# Antibody variants against a Chloracidobacterium nucleoid-associated protein

The target is nucleoid-associated protein CFK52_01580, from Chloracidobacterium.

Target sequence: MKLPGLDRLPGFERAMEQMQQKQEEMKRALESARCEGASGGGMVRVTVNGLKQVISVKLDPEALSDKEMLEALIVAAVNEAGRRADEATQQQMQQQMSGLLGNLKIPGMS

Starting antibody Fv, numbered sequentially along each chain: VH: QVQLVQSGAEVKKPGASVKVSCKGSGYTFTDPFIHWVRQAPGQRLEWIGEIYPKSGYTYYNQKFKGRVTLTVDISASTAYMELSSLRSEDTAVYYCARLEDLKKFLRTLGVWGQGTLVTVSS VL: DVVMTQSPLSLPVTPGEPASISCRSSQSLELGKRYITLNWYLQKPGQSPQLLIYGASNRFSGVPDRFSGSGSGTDFTLKISRVEAEDVGVYYCMQNLLMPITFGQGTKVEIK

In silico complex, binder last:
Amino acid sequence: MKLPGLDRLPGFERAMEQMQQKQEEMKRALESARCEGASGGGMVRVTVNGLKQVISVKLDPEALSDKEMLEALIVAAVNEAGRRADEATQQQMQQQMSGLLGNLKIPGMS
Amino acid sequence: QVQLVQSGAEVKKPGASVKVSCKGSGYTFTDPFIHWVRQAPGQRLEWIGEIYPKSGYTYYNQKFKGRVTLTVDISASTAYMELSSLRSEDTAVYYCARLEDLKKFLRTLGVWGQGTLVTVSS
Amino acid sequence: DVVMTQSPLSLPVTPGEPASISCRSSQSLELGKRYITLNWYLQKPGQSPQLLIYGASNRFSGVPDRFSGSGSGTDFTLKISRVEAEDVGVYYCMQNLLMPITFGQGTKVEIK
Repeated sequence: MKLPGLDRLPGFERAMEQMQQKQEEMKRALESARCEGASGGGMVRVTVNGLKQVISVKLDPEALSDKEMLEALIVAAVNEAGRRADEATQQQMQQQMSGLLGNLKIPGMS
Repeated sequence: QVQLVQSGAEVKKPGASVKVSCKGSGYTFTDPFIHWVRQAPGQRLEWIGEIYPKSGYTYYNQKFKGRVTLTVDISASTAYMELSSLRSEDTAVYYCARLEDLKKFLRTLGVWGQGTLVTVSS
Repeated sequence: DVVMTQSPLSLPVTPGEPASISCRSSQSLELGKRYITLNWYLQKPGQSPQLLIYGASNRFSGVPDRFSGSGSGTDFTLKISRVEAEDVGVYYCMQNLLMPITFGQGTKVEIK
């Protein structure tokens, strides 16, 4: 998407390319991240990536003895893994924003 | 009698590591999970992590990210907790505890070791 | 992490009188429709914690019947029908539905 009037500034096209590269780097970092949620004293363990895609599910054999209880434990573990993924994503976003703003001194900003 | 007996008190300087042992007796050591919990003076109990002796599977509290390692020696019926890069905030009593399957989907910490005081001071 | 909140944090009692301790969790501790993954521990002075109640309401082996637990969802209660001198110590609620295991702040029960 091209903003009106910005194409007249020096380096605009290079800045847009760098922004797209950082966006792709962010996506790859999130895809490679791993967050685990566990429920029932470790009876169900779920691993997701930073985009909350499920990577693996591990079950103790005892969890297989009751379908309804297993389903409840899976829901709990998936939701916990997702919560941890959200936390990791928020920390990474804050670090990138801090790095972008760290080279700027903005007087009177509070 | 089911027992967990821990190693003795330790005094460490900041930056050092400590390795606390927990010997189980009176049961088949490989079957239950062993958990580790600590308690700083005047503070609540804080869960550190768990290990399944049969497989070596571990799961850690993220608070101790990269500083804690749980291991077992099955032939000695002993679990170990190693905590590195010690700080004064790590001064606490460290407990091992055995996970009990009291009902099929209810697991909790039923048998506890006597505790090991680790003091970190400069 | 599941936050466990106890009240009161200090509970002076007279022997022979009842005591009641409240625990709230930041999310439901119900597992399906059958189990509640809430436990109560007593830590007597100078001792390691000991299990009193598991599954919100089940007394652990050897625990006197003056101890009872109740509650569901996020709201739980431990009751001591008649406090004895040996009941002094710090009481903790604990959840084991989600890792990490988390404990309440503790309720110190002491004799007036």

All structures and binding outcomes here are computed, and none is measured.

## The heavy-chain loops around target Asp60 and Met43

Step 1 is heavy-chain F33Y in CDR-H1, where Phe33 only grazes target Asp60. Relative to the starting design, the mutation is predicted to strengthen association and is carried forward. Tyr33 rests against Asp60 and hydrogen-bonds to it and to target Arg45. The added hydroxyl probably suits this charged patch better than a bare ring.

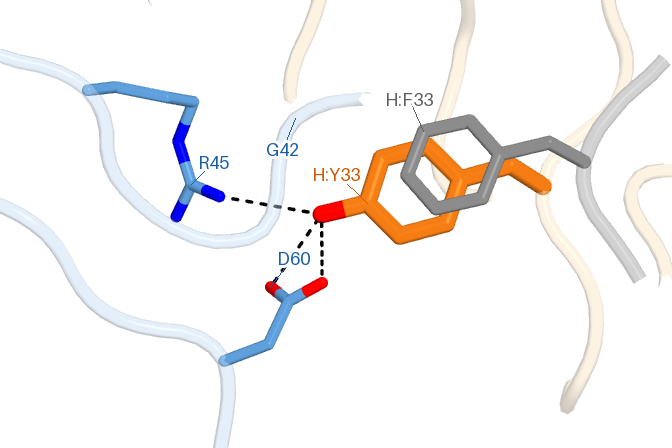
Heavy-chain F33Y, with the old side chain in gray, the new one in orange, and target Gly42, Arg45 and Asp60 in blue. The close-ups each come from a single predicted structure, whose polar contacts are dashed; only those that persist from model to model count as bonds in the text.

Step 2 is heavy-chain F105V in CDR-H3. Phe105 lies against target Met43, Ala63, Asp66, Met69 and Leu73. With valine, the binder likely ranks alongside the best design so far, so phenylalanine stays. Val105 reaches only Met69, but light-chain Tyr35 gains a hydrogen bond to target Asp66, which may offset the lost packing.

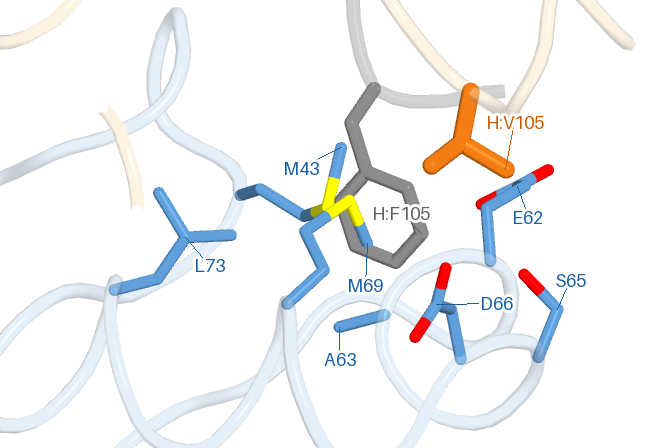
Heavy-chain F105V with target Met43, Ala63, Asp66, Met69 and Leu73.

Step 3, heavy-chain Y33H, replaces the tyrosine bonded to target Arg45 and Asp60. If the binder takes on this mutation, its engagement will likely be preserved. Tyr33 is retained. Histidine still hydrogen-bonds to Asp60, suggesting that another polar ring can serve here.

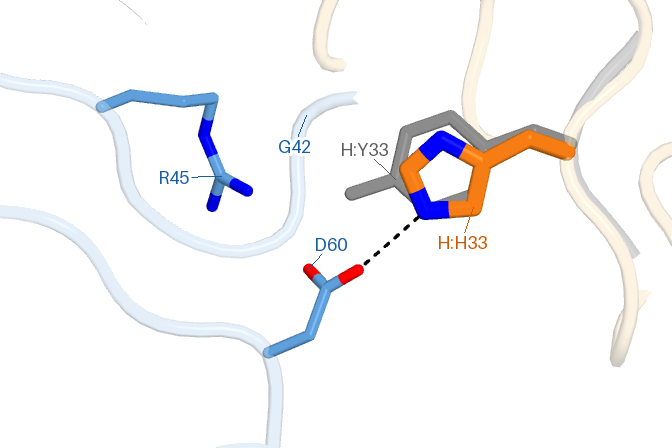
Heavy-chain Y33H beside target Gly42, Arg45 and Asp60.

## CDR-L3 and the target strand at Ala38

Step 4 is light-chain M99H. Met99 touches target Ala38 and Gly41, and its backbone hydrogen-bonds to the Ala38 backbone and to target Arg84. The mutant shows enhanced predicted binding and becomes the best design so far. His99 makes the same contacts, so these do not explain the gain. Elsewhere, light-chain Leu98 picks up target Ser39, and light-chain Asp1 no longer sits near the similarly charged target Glu80.

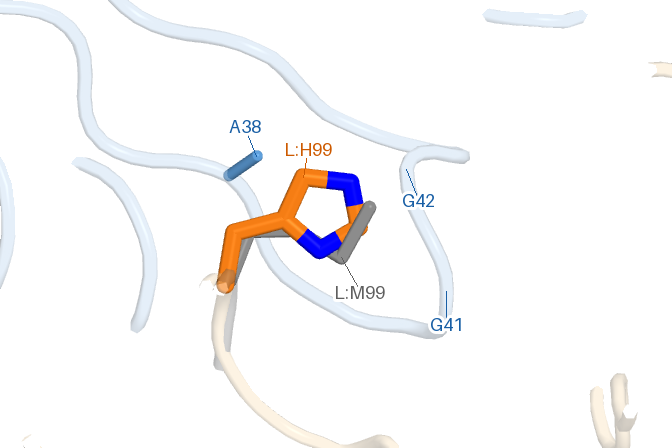
Light-chain M99H with target Ala38, Gly41 and Gly42.

## The heavy-chain loops along target Asp60 to Ser65

Step 5 is heavy-chain R107Y in CDR-H3. Arg107 forms salt bridges with target Asp60 and Glu62, lies against target Gly41 and Met43, and hydrogen-bonds to the Gly41 backbone. With tyrosine, predicted affinity falls sharply, and the mutation is dropped. The modelled complex is too uncertain for its contacts to be read. A neutral, rigid ring probably cannot replace a long, positive side chain beside these acids.

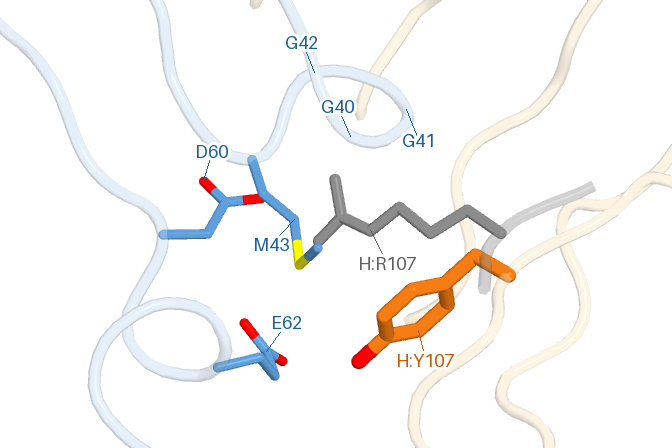
Heavy-chain R107Y with target Gly41, Met43, Asp60 and Glu62.

Step 6 combines heavy-chain R107Q with light-chain G32I in CDR-L1 and P100Q in CDR-L3. Arg107 holds the salt bridges just described, while Gly32 skims target Met69 and Ala72, and Pro100 skims target Arg84. Relative to the best design so far, the set greatly weakens modelled association and is discarded.

Gln107 only brushes target Gly40, Gly41 and Met43. Ile32 gains packing against target Glu68 and Met69, and Gln100 still hardly reaches Arg84. Losing the arginine is a plausible cause, given step 5, but the mutations are not tested separately.

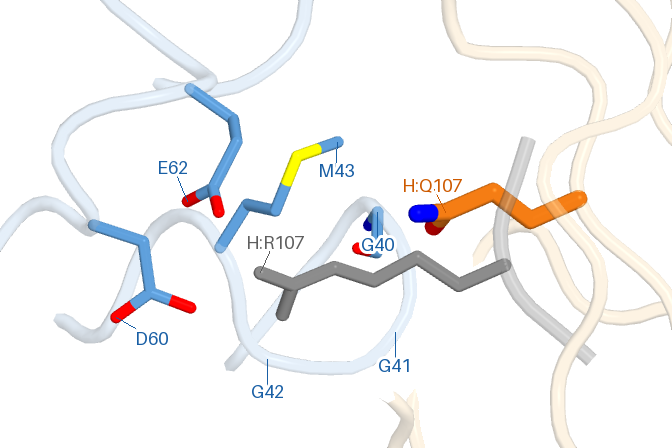
Heavy-chain R107Q with target Gly40, Gly41, Met43, Asp60 and Glu62.

Step 7 is heavy-chain K104Q in CDR-H3, where Lys104 leans on target Ser65. With glutamine, the binder likely ranks level with the best design so far, and lysine stays. Gln104 hydrogen-bonds to Ser65. The lysine has no salt bridge to lose, which may be why its charge seems dispensable.

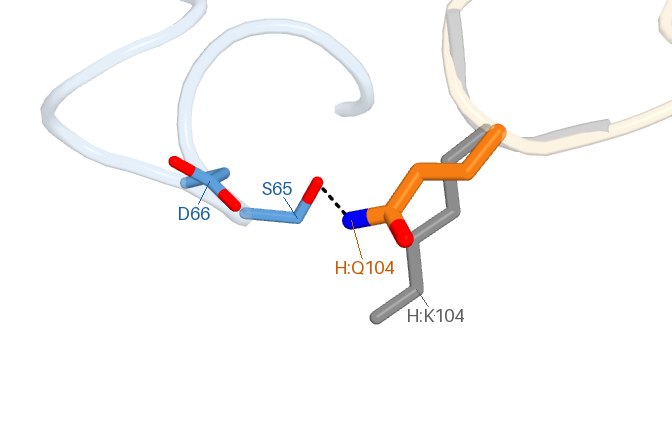
Heavy-chain K104Q near target Ser65 and Asp66.

Step 8, heavy-chain Y33N, shortens the residue that reaches target Arg45 and Asp60. If the binder takes on asparagine, its engagement will likely be unchanged, so Tyr33 remains. Asn33 makes no lasting target contact. Heavy-chain Tyr52 appears to compensate, gaining hydrogen bonds to target Arg45, Asp60 and the Gly42 backbone.

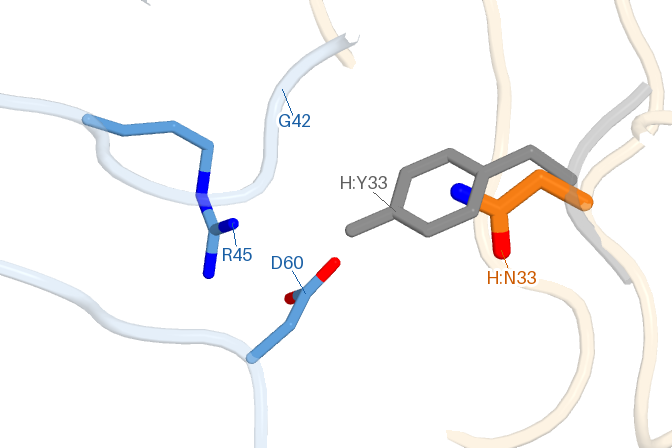
Heavy-chain Y33N with target Gly42, Arg45 and Asp60.

## The light-chain loops at the target's glycine loop and helices

Step 9 is light-chain T37W in CDR-L1, where Thr37 has no consistent contact with the target. Predicted binding is enhanced in this mutant, and Trp37 is carried forward. The indole reaches target Gly40. Glycine leaves the backbone exposed, which probably offers a good resting place for a broad, flat ring.

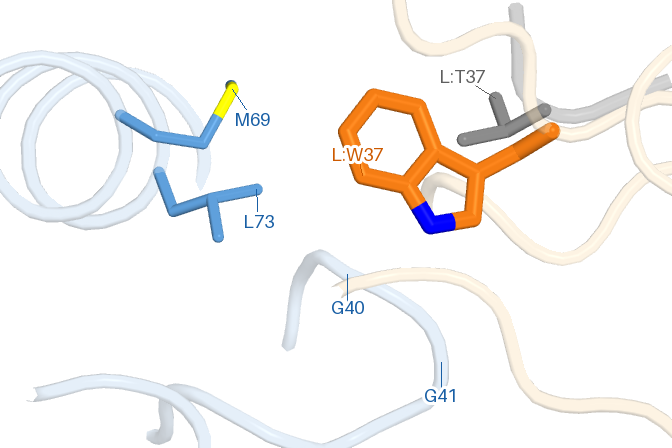
Light-chain T37W with target Gly40, Gly41, Met69 and Leu73.

Step 10 is light-chain H99F. His99 now packs only against target Ala38, while its backbone still bonds to target Ala38 and Arg84. With phenylalanine, computed affinity stays where it was, and histidine is kept. Phe99 preserves those contacts and also touches target Gly41 and Gly42. Histidine's ring nitrogens therefore seem unnecessary.

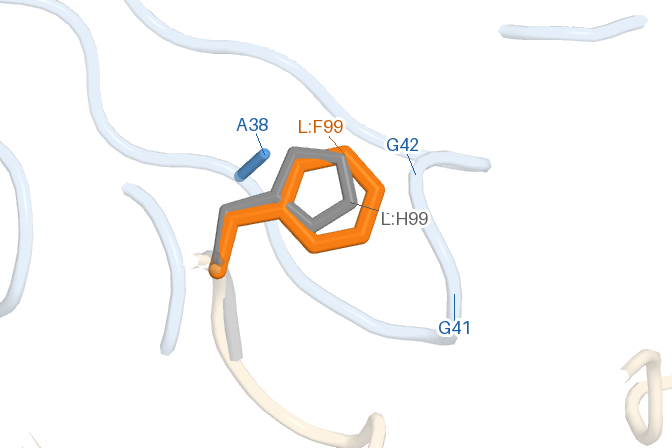
Light-chain H99F beside target Ala38, Gly41 and Gly42.

Step 11 is light-chain L98Y in CDR-L3. Leu98 sits against Ser39 on a target strand and Ala76 on a target helix. Relative to the best design so far, the mutation is predicted to weaken association severely and is dropped. Tyr98 retains only Ala76. Light-chain His99 loses its backbone bond to target Ala38, and heavy-chain Arg107 loses its packing on target Gly41 and its salt bridge to target Glu62. The larger side chain may fit poorly and displace its neighbors.

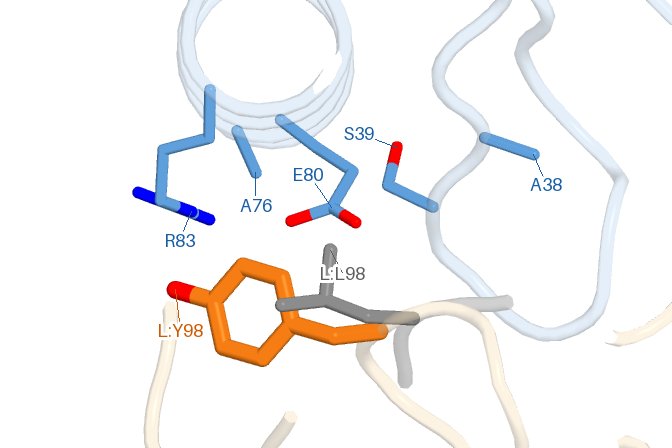
Light-chain L98Y with target Ala38, Ser39, Ala76 and Glu80.

Step 12, light-chain H99M, restores methionine where histidine lies against target Ala38. With this mutation, the binder likely ranks below the best design so far, so His99 stays. Met99 keeps the backbone bonds and even adds target Gly41, so the contacts leave the loss unexplained. Together with steps 4 and 10, the result suggests that an aromatic ring suits this position better than a flexible chain.

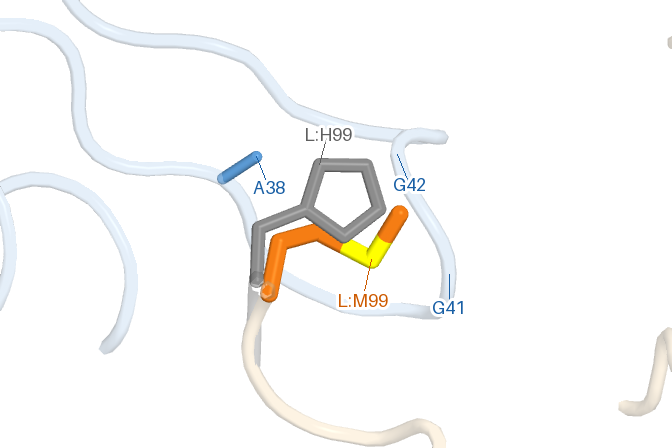
Light-chain H99M with target Ala38, Gly41 and Gly42.

Step 13 combines light-chain G32L and Y35V in CDR-L1 with L97Y in CDR-L3. Gly32 grazes target Met69, Tyr35 rests on it, and Leu97 bonds backbone to backbone with target Gly40. If the binder takes on all three, its engagement will likely be enhanced, and the set is carried forward.

Leu32 covers Glu68, Met69 and Ala72 on the target helix, and Val35 still touches Met69. Tyr97 keeps the backbone bond and adds target Ala76. In the heavy chain, Phe105 trades packing on target Ala63 for a backbone bond to target Glu62, while Arg107 loses its Glu62 salt bridge. Broader coverage of the helix may explain the gain, but no single mutation can be credited.

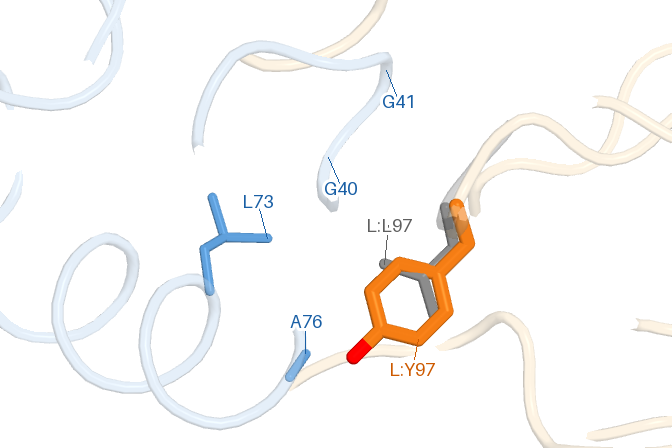
Light-chain L97Y with target Gly40, Gly41, Leu73 and Ala76.

Step 14 is light-chain N96I in CDR-L3. Asn96 touches target Gly41, and their backbones hydrogen-bond. The mutant's predicted binding is preserved, and asparagine stays. Ile96 makes the same contacts, probably because a backbone bond depends little on the side chain.

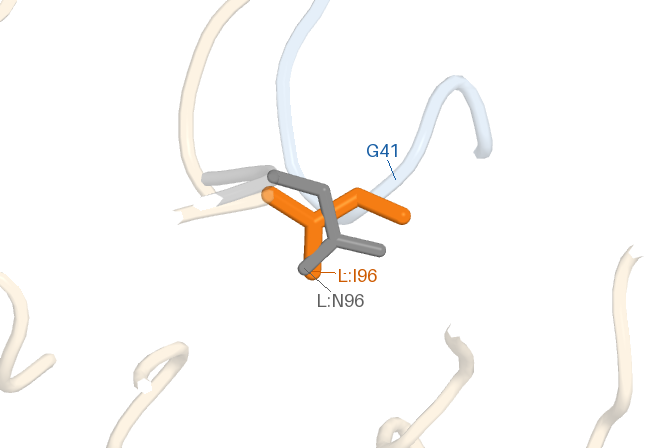
Light-chain N96I beside target Gly41.

## CDR-H1 at target Arg45 and Asp60

Step 15, heavy-chain Y33Q, again replaces the tyrosine bonded to target Arg45 and Asp60. With glutamine, expected affinity holds steady, and Tyr33 remains. Gln33 scarcely reaches Asp60, but heavy-chain Tyr52 gains hydrogen bonds to target Arg45 and the Gly42 backbone. As in step 8, this other tyrosine seems to take over.

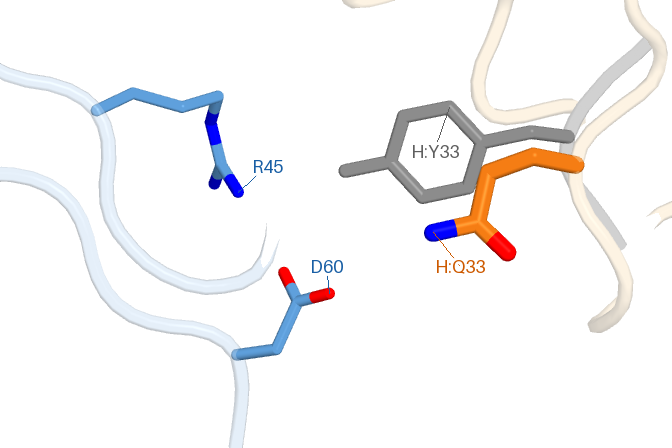
Heavy-chain Y33Q with target Arg45 and Asp60.

## The light-chain loops around target Ser39 and Gly40

Step 16 is light-chain W37Y. By now, Trp37 contacts target Met69 and Leu73 as well as Gly40. Relative to the best design so far, the mutation does not alter predicted association, so tryptophan stays. Tyr37 touches only Gly40, suggesting that a ring against this glycine may be enough. Heavy-chain contacts also shift and could compensate, including a new salt bridge from Glu50 to target Arg45.

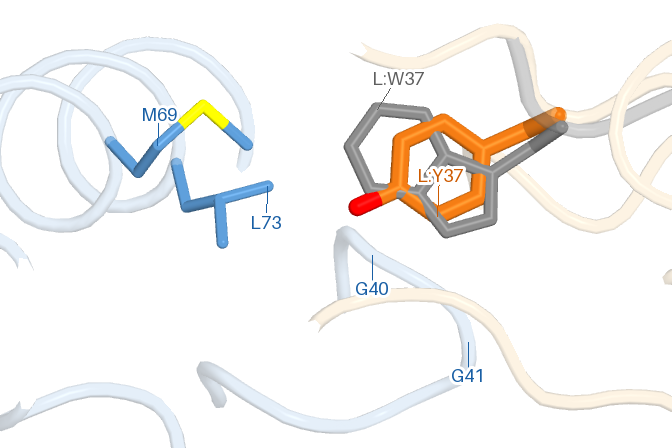
Light-chain W37Y with target Gly40, Gly41, Met69 and Leu73.

Step 17 is light-chain L98R. Leu98 now lies against target Ser39 and Glu80. With arginine, predicted affinity falls steeply, and leucine stays. Arg98 forms a salt bridge with Glu80, but loses Ser39 and brings its positive charge near target Arg83. Heavy-chain Tyr33 also loses its hydrogen bonds to the target, although other heavy-chain polar contacts form. Repulsion may add to a poor fit for larger side chains, as suspected with tyrosine.

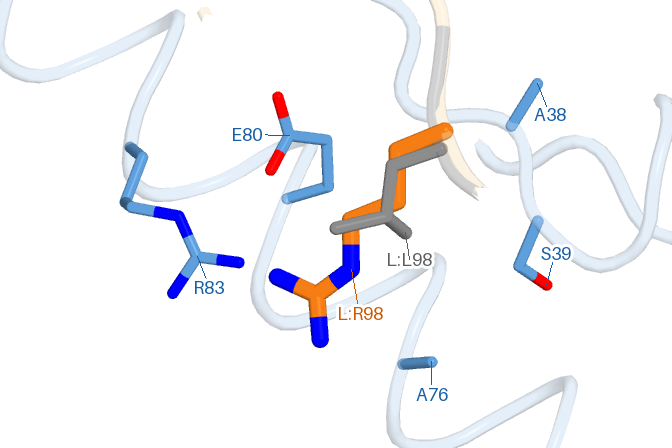
Light-chain L98R with target Ser39, Ala76, Glu80 and Arg83.

## The whole interface

The best design overall comes from step 13 and is predicted to bind far better than the start. It carries heavy-chain F33Y and light-chain G32L, Y35V, T37W, L97Y and M99H.

Final sequence: VH: QVQLVQSGAEVKKPGASVKVSCKGSGYTFTDPYIHWVRQAPGQRLEWIGEIYPKSGYTYYNQKFKGRVTLTVDISASTAYMELSSLRSEDTAVYYCARLEDLKKFLRTLGVWGQGTLVTVSS VL: DVVMTQSPLSLPVTPGEPASISCRSSQSLELLKRVIWLNWYLQKPGQSPQLLIYGASNRFSGVPDRFSGSGSGTDFTLKISRVEAEDVGVYYCMQNYLHPITFGQGTKVEIK

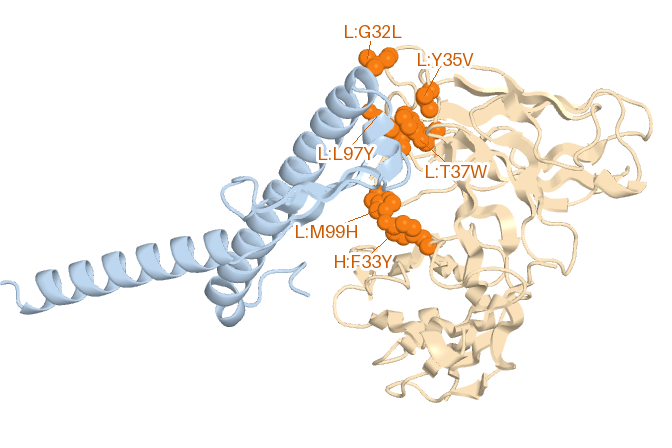
The final complex, with the target in pale blue, the binder in pale orange, and side chains that differ from the start as orange spheres.

In the heavy chain, the predictions favor arginine at 107, pairing with target Asp60 and bonding to the Gly41 backbone. At 33, facing target Arg45 and Asp60, they favor a polar residue over phenylalanine: tyrosine, histidine, asparagine and glutamine fare alike. Position 104 tolerates glutamine, and 105 tolerates valine despite phenylalanine's broad contact.

In the light chain, the backbones of residues 96, 97 and 99 hold target Gly41, Gly40 and Ala38, respectively. The predictions favor tryptophan or tyrosine at light-chain 37, leucine at 98, and histidine or phenylalanine at 99. Light-chain Leu32, Val35 and Tyr97 are favored as a group against the largely nonpolar helix face around target Met69, Ala72 and Ala76.

The predictions argue against replacing heavy-chain Arg107, putting methionine at light-chain 99, or enlarging light-chain Leu98 to tyrosine or arginine, even when the change offers a new salt bridge.